The target is a cytochrome c domain-containing protein from Pseudomonadota. Its site spans helices and loops, with aromatic side chains lying beside charged ones.

Target sequence: MADISAYVNSLQGPVPETTIQGDVNAGKASYAVCVSCHGPNGEGNKDLNAPKLSGMQDWYIVRQLQYFKKGIRGSDPKDTYGMQMAPMAMTLPDDKAIENVATYISTFK

The starting design, an 83-residue helical minibinder: QNHLSKGAKIALARLALRLYYTIKEILEFAKRGISLDILLSYMEDHTDEEKNFARRVVDASRGKSVAEIRRIGLDILIKELNQ

Backbone model:
């Protein structure tokens, strides 16, 4: 018997759509540095305050990575976990690399 | 708050910038017709200040237009910076 709550919840929210067209193979390679904190399937890790990435909007992922690289996020000493994330975002040298990794993350189920 | 230290003024400016960009994300979700509660669910890794601010703006913004949400967000931002 199907879970009625899960079915009803699927009717209430939008399904993420792919809007970024990057190189998924380059993105997979770049994601290797992310795995230890976010998991191989983007499942996240509450102990490391690493959010679940699967199901996130691809354009939102791009914007957050850009914010980390620009110092909008992760530059405040009180943001301990964001300060850990900022150097990881800096391993992505340009917007194309950011788009590629976001494209790969968007394939997570 | 004329007696704030230089360090406190810098910290306030950094907070203001982060909260302003939080408003920009709220507006992006609203423009795309995506529930603002979904945005809140994405923010668990954010600081408490950012999460609490986003929650207040989202709660005040229910049923409002994008233009109204922008004004609501900016009004709440100004109030919080004056505290």
């Amino acid at each position: 018997m199907a879970d009625i709550s899960a079915y009803v919840n699927s009717l209430q929210g939008p399904v993420p759509e792919t809007t970024i067209q990057g190189d998924v193979n380059a993105g997979k390679a770049s994601y290797a540095v992310c795995v230890s904190c976010h998991g191989p399937n983007g499942e996240g890790n509450k102990d490391l305050n690493a959010p679940k990435l699967s199901g996130m909007q691809d354009w939102y992922i791009v914007r957050q990575l850009q914010y980390f690289k620009k110092g909008i996020r992760g530059s405040d000493p009180k943001d301990t976990y964001g300060m850990q994330m900022a150097p990881m975002a800096m391993t992505l040298p340009d917007d194309k690399a950011i788009e590629n990794v976001a494209t790969y993350i968007s394939t997570f189920k | 708050q004329n007696h704030l230290s230089k360090g406190a003024k810098i910290a306030l400016a950094r907070l203001a910038l982060r909260l302003y960009y939080t408003i920009k994300e709220i507006l992006e979700f609203a423009k795309r017709g995506i529930s603002l509660d979904i945005l809140l669910s994405y923010m668990e890794d954010h600081t408490d200040e950012e999460k609490n601010f986003a929650r207040r703006v989202v709660d005040a913004s229910r049923g409002k237009s994008v233009a109204e949400i922008r004004r609501i967000g900016l009004d709440i931002l100004i109030k919080e910076l004056n505290q």

Every structure and outcome here is computed, with nothing measured at the bench. At the start, the binder's first two helices cover target W59, Y60, R63 and Y67, and the loop after them meets target R73. Substitutions always refer to the binder.

Is R18Q with R32I favourable for binding? It is predicted to be strongly unfavourable. In the starting binder's first helix, R18 forms a salt bridge with target D76 and R32 rests against target W59. The variant cannot be placed reliably, so its contacts offer no explanation.

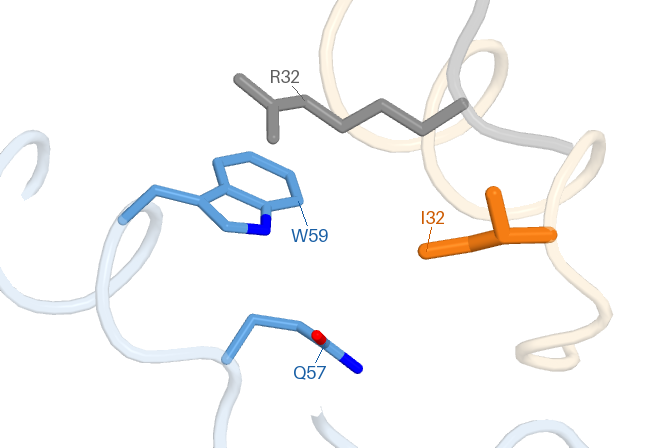
R32I overlaid on the earlier pose near target Q57 and W59, with the old side chain gray, the new one orange and target residues blue. The close-ups each come from a single predicted structure, whose polar contacts are dashed; the description keeps to bonds found in a majority of the models.

Is T22I with I34M better, worse or a tie? Better, by prediction, and this becomes the working design. Binder position 22 makes no lasting contact either way. In the loop after the first helix, I34 touches target P14 and Q57, while M34 reaches Q57 and W59. The binder shifts, and its E25 gains a hydrogen bond to target Q64. Flexible methionine may fit better, though either substitution could be responsible.

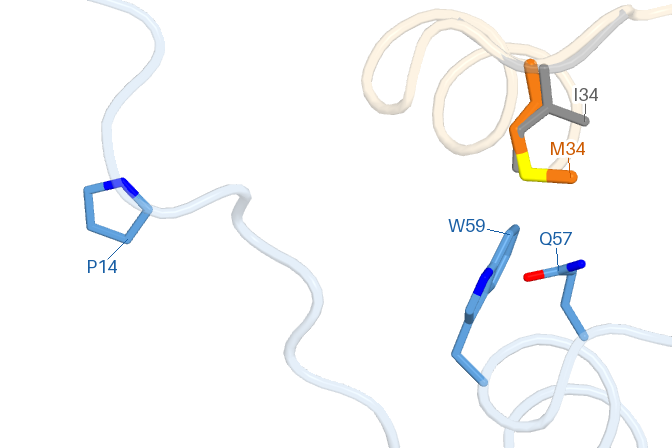
I34M beside target P14, Q57 and W59.

Would M34A with Y42D help or hurt? The pair is expected to hurt. Alanine keeps contact with target W59 but loses Q57. On the binder's second helix, aspartate still touches target M56 and Y60 but lacks tyrosine's hydrogen bonds to the backbone of G55 and Q57. Both replacements may simply be too short.

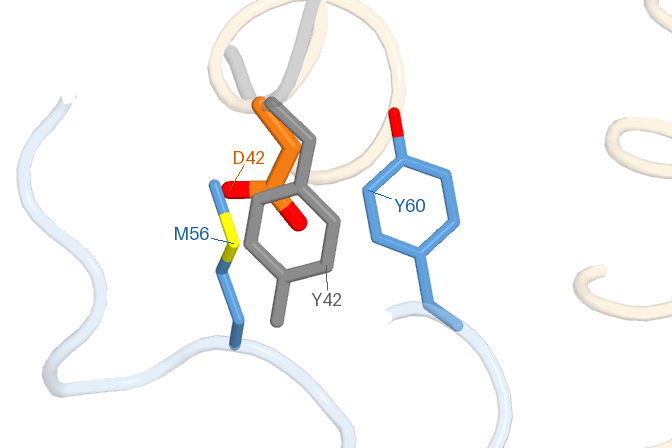
Y42D with target M56 and Y60, the old binder overlaid on the new pose.

Is there any benefit from R18N with D45E? Neither benefit nor harm is predicted, so the working design stays. Asparagine gives up the salt bridge to target D76. In the binder's loop, the longer glutamate keeps the bridge to target R73 and adds contacts with N49 and Y81. The effects may cancel, or both may be small.

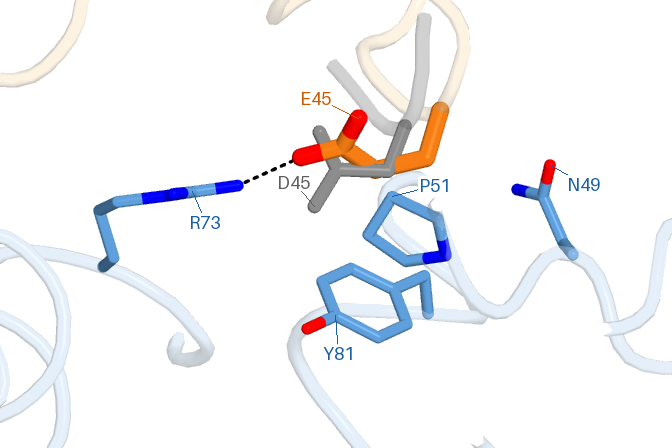
D45E among target N49, P51, R73 and Y81.

Does E25M with Y42N favour binding? No, it is modelled as unfavourable. Binder E25, in the first helix, pairs with target R63 and hydrogen-bonds to Q64 and Y67, whereas methionine offers only packing. Binder N42 finds new hydrogen bonds but loses target G55 and M56. Losing the acid's polar network is a plausible cost, though it is not isolated here.

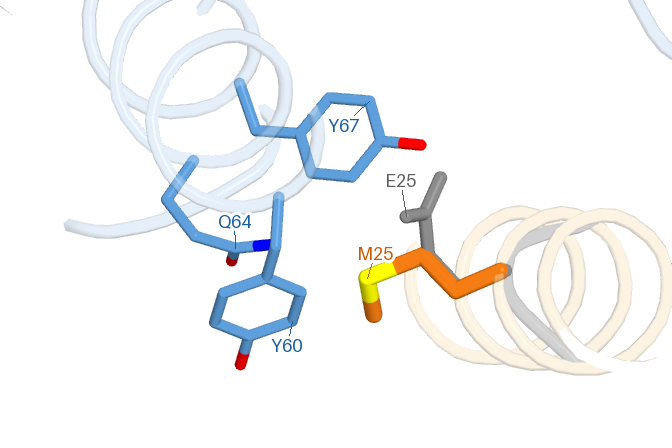
E25M with target Y60, Q64 and Y67, the old binder overlaid on the new pose.

How does E25D with R32Q compare? It is a computed tie and is not kept. Aspartate, though shorter, preserves the salt bridge to target R63 and the hydrogen bonds to Q64 and Y67. Glutamine stays against target W59 and adds a hydrogen bond, suggesting that binder position 32 can do without a charge.

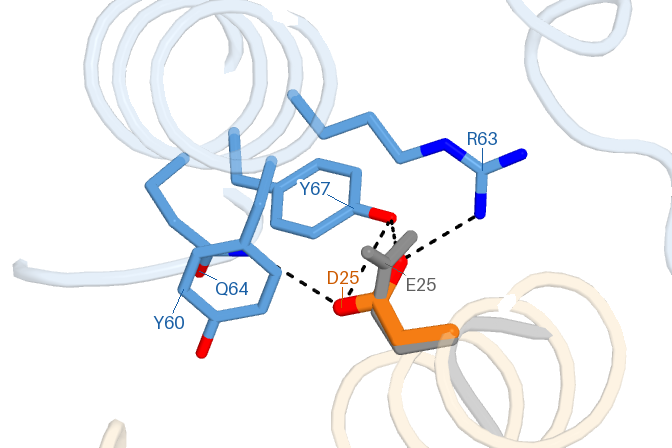
E25D with target Y60, R63, Q64 and Y67, the old binder overlaid on the new pose.

Would E25D help or hurt alongside R32K? Neither, the prediction says, and the working design is unchanged. Aspartate again holds the polar network, although it no longer touches target Y60. Lysine lies against target W59 as arginine does, probably because both offer a long, flexible stem.

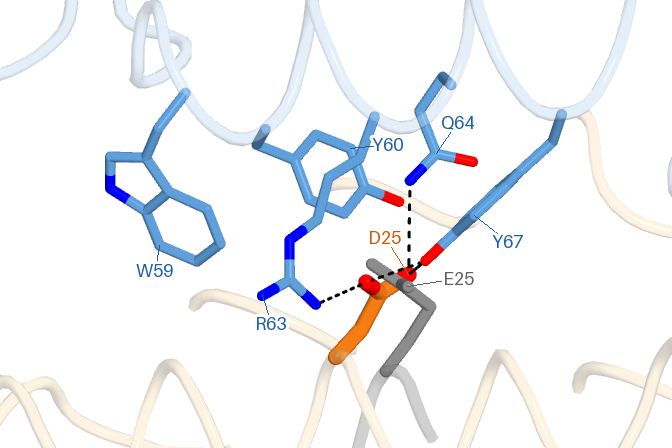
E25D among target W59, Y60, R63, Q64 and Y67.

Does binding gain anything from R18S with E25Q? No, the pair is a large predicted liability. It removes the charges that pair with target D76 and R63, and no trustworthy pose emerges. Since an earlier variant ties without the D76 bridge, suspicion leans toward the lost acid at binder position 25, or the two losses combined.

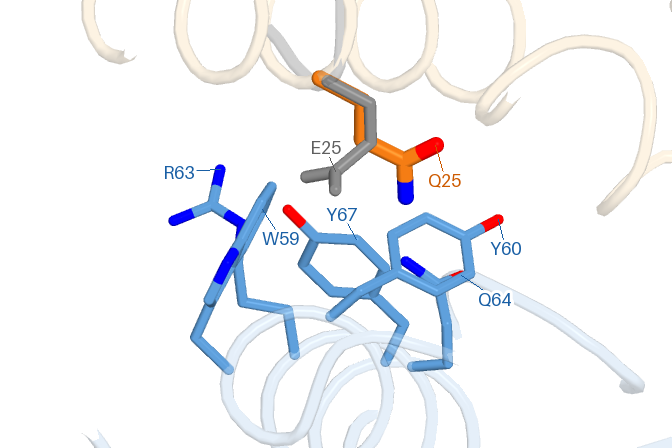
E25Q overlaid on the earlier pose near target W59, Y60, R63, Q64 and Y67.

Is E25D with H46F favourable or unfavourable? It is predicted to be favourable, and both substitutions join the working design. Binder D25 keeps its polar partners. In the loop, phenylalanine gives up histidine's hydrogen bond to target R73 but still lies against it, and an aromatic face can suit arginine's flat, charged end. Binder A16 and I78 also gain contacts with target Y7 and S5, respectively. The earlier ties involving E25D hint that H46F matters, but it is never tested alone.

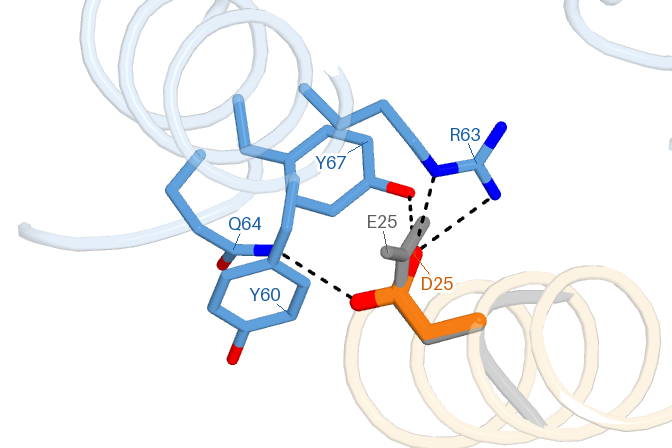
E25D beside target Y60, R63, Q64 and Y67, the old binder overlaid on the new pose.

Is L12I with I78R better, worse or level? Far worse, as modelled. Binder L12, on the first helix, touches target I4, and binder I78, on the fourth, touches target S5 and V8. In the shifted variant, I12 only grazes V8 and R78 has no stable partner. This largely nonpolar patch may be sensitive to altered shape, added charge or both.

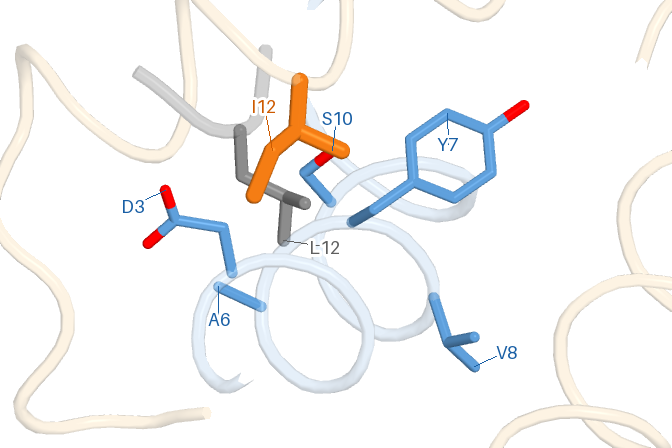
L12I near target D3, A6, Y7, V8 and S10, the old binder overlaid on the new pose.

Would R14N with D25Y help the interaction? It is expected to hurt badly. Binder R14 only brushes target S75, so asparagine seems to forfeit little. Tyrosine fits against target Y60, Q64 and Y67 but loses the R63 salt bridge and the Y67 hydrogen bond. Extra packing appears to be a poor replacement for the acid.

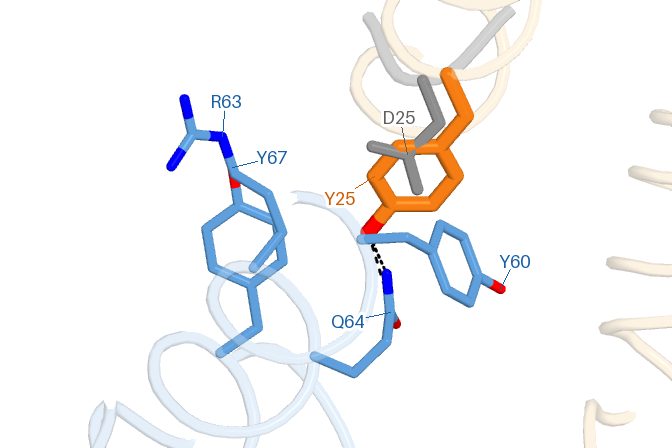
D25Y among target Y60, R63, Q64 and Y67.

Any benefit from K24R with L77V? None: the prediction is a severe setback. Binder K24 hydrogen-bonds through its backbone to target R63, and L77, in the binder's fourth helix, touches target V8. Both substitutions are conservative, yet the variant has no dependable pose, leaving the cause unclear.

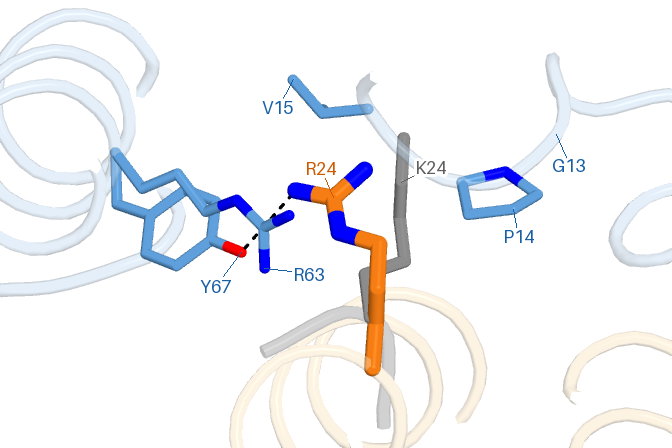
K24R near target G13, P14, V15, R63 and Y67.

Is L12Q with E28A favourable for binding? It is computed to be unfavourable. Alanine keeps contact with target W59 and removes an acid near target E17, which should ease repulsion. Glutamine, however, loses leucine's contact with target I4, and the binder shifts. The polar residue at binder position 12 looks the likelier cost.

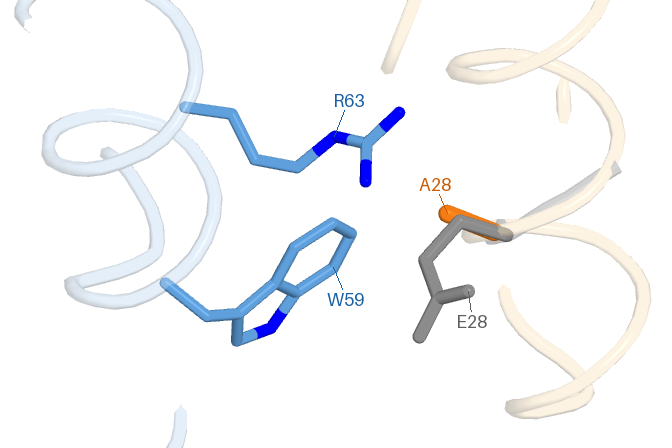
E28A with target W59 and R63, the old binder overlaid on the new pose.

Does A16L with F29Y come out ahead, behind or tied? Far behind, by prediction. On the binder's first helix, leucine loses alanine's contact with target Y7, while tyrosine keeps target W59 but loses Y60. The pose moves, perhaps because one or both positions lack room for a larger side chain.

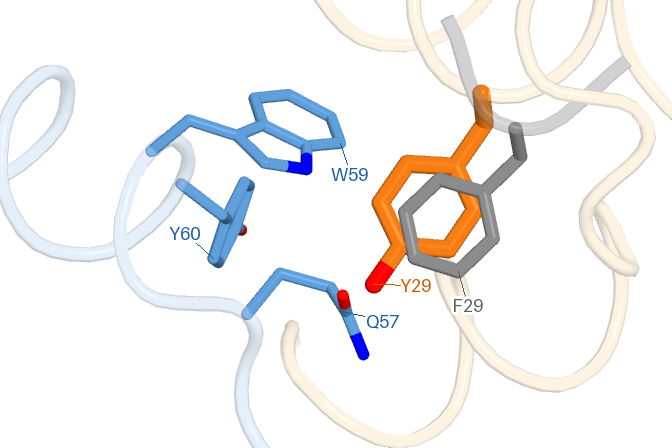
F29Y beside target Q57, W59 and Y60.

Would K24V with Y42L help or hurt? The modelled interaction suffers greatly. The binder shifts and its position 24 loses the backbone hydrogen bond to target R63. Leucine retains only target Y60, without tyrosine's bonds to the G55 and Q57 backbone. Hydrophobic bulk alone may be insufficient there, and valine's poor fit in helices could contribute.

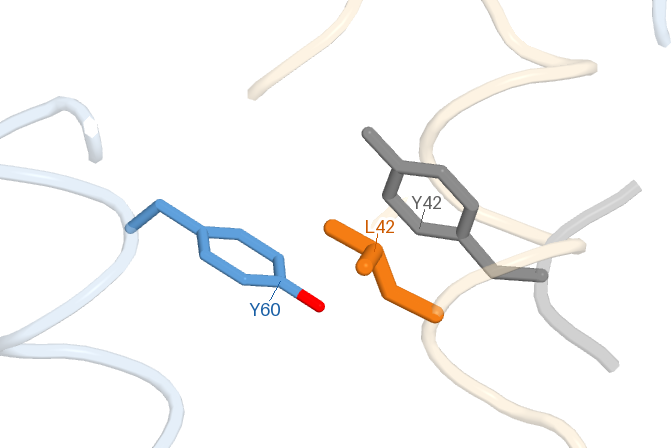
Y42L with target Y60, the old binder overlaid on the new pose.

Is anything gained from E44Q with D45W? No, it is a predicted liability. Binder loop position 44 has no stable contact before or after. Tryptophan lies against target K46, N49 and P51 but sacrifices the R73 salt bridge, and the shifted binder loses contacts with target I4 and Y7. An acid seems better suited to this spot.

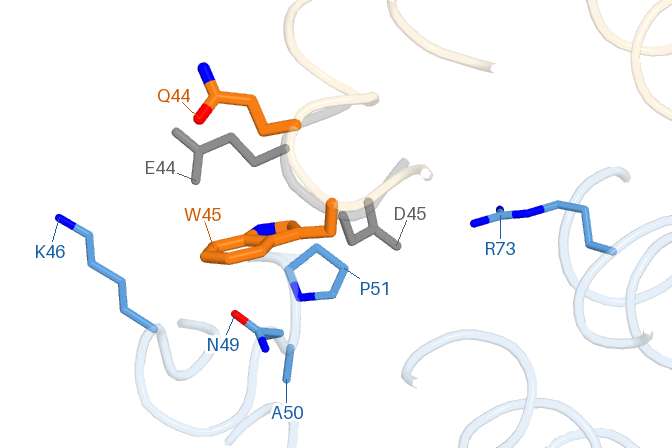
D45W and E44Q near target K46, N49, A50, P51 and R73.

Is Y20R with I78V favourable or unfavourable? It looks neutral in the prediction and is not kept. Binder Y20's packing and hydrogen bond with target L11 disappear, as do binder I78's contacts with target S5 and V8. The contacts do not explain the tie, but it suggests these particular ones are dispensable.

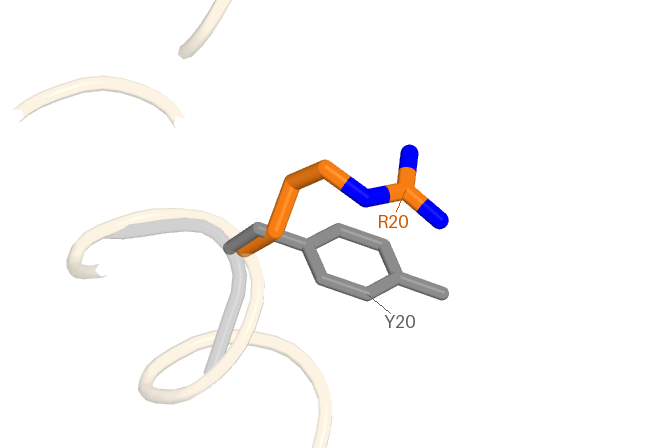
Y20R, the old binder overlaid on the new pose, with no target residue close enough to draw.

The best design carries T22I, E25D, I34M and H46F. It is predicted to be far better than the start, with a confidently modelled interface.

Final sequence: QNHLSKGAKIALARLALRLYYIIKDILEFAKRGMSLDILLSYMEDFTDEEKNFARRVVDASRGKSVAEIRRIGLDILIKELNQ

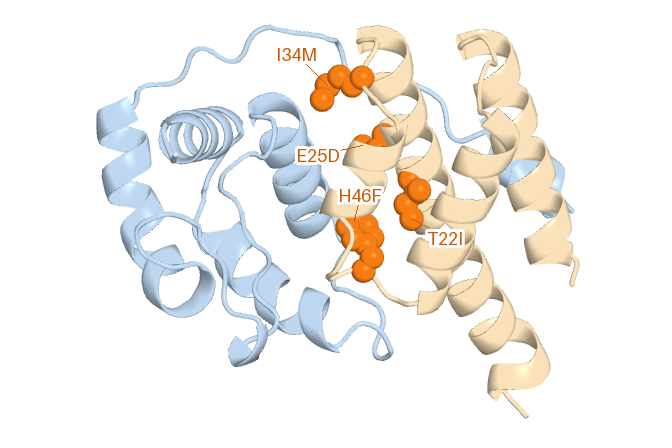
The final complex, with the target pale blue, the binder pale orange and side chains that differ from the start as orange spheres.

Because substitutions come in pairs, lessons about single positions remain inferences. The predictions most clearly favour an acid at binder position 25, aspartate or glutamate, to engage target R63, Q64 and Y67. They also favour tyrosine at 42, which lies against target M56 and Y60 while hydrogen-bonding to the nearby backbone. Target R73 is best served by an acid at binder position 45, with phenylalanine at 46 in the best design.

Around target Q57, W59 and Y60, the favoured binder has F29, M34 and a long polar side chain at 32, whether arginine, lysine or glutamine. Against target I4, Y7 and V8, it keeps nonpolar L12, A16 and L77. The contacts of binder R18, Y20 and I78 look more negotiable.

The predictions argue against removing the acids at binder positions 25 and 45, shortening Y42, or putting glutamine at 12 or arginine at 78. Even modest substitutions at 12, 16, 24, 29 and 77 deserve caution, since each appears in a variant predicted to bind far worse.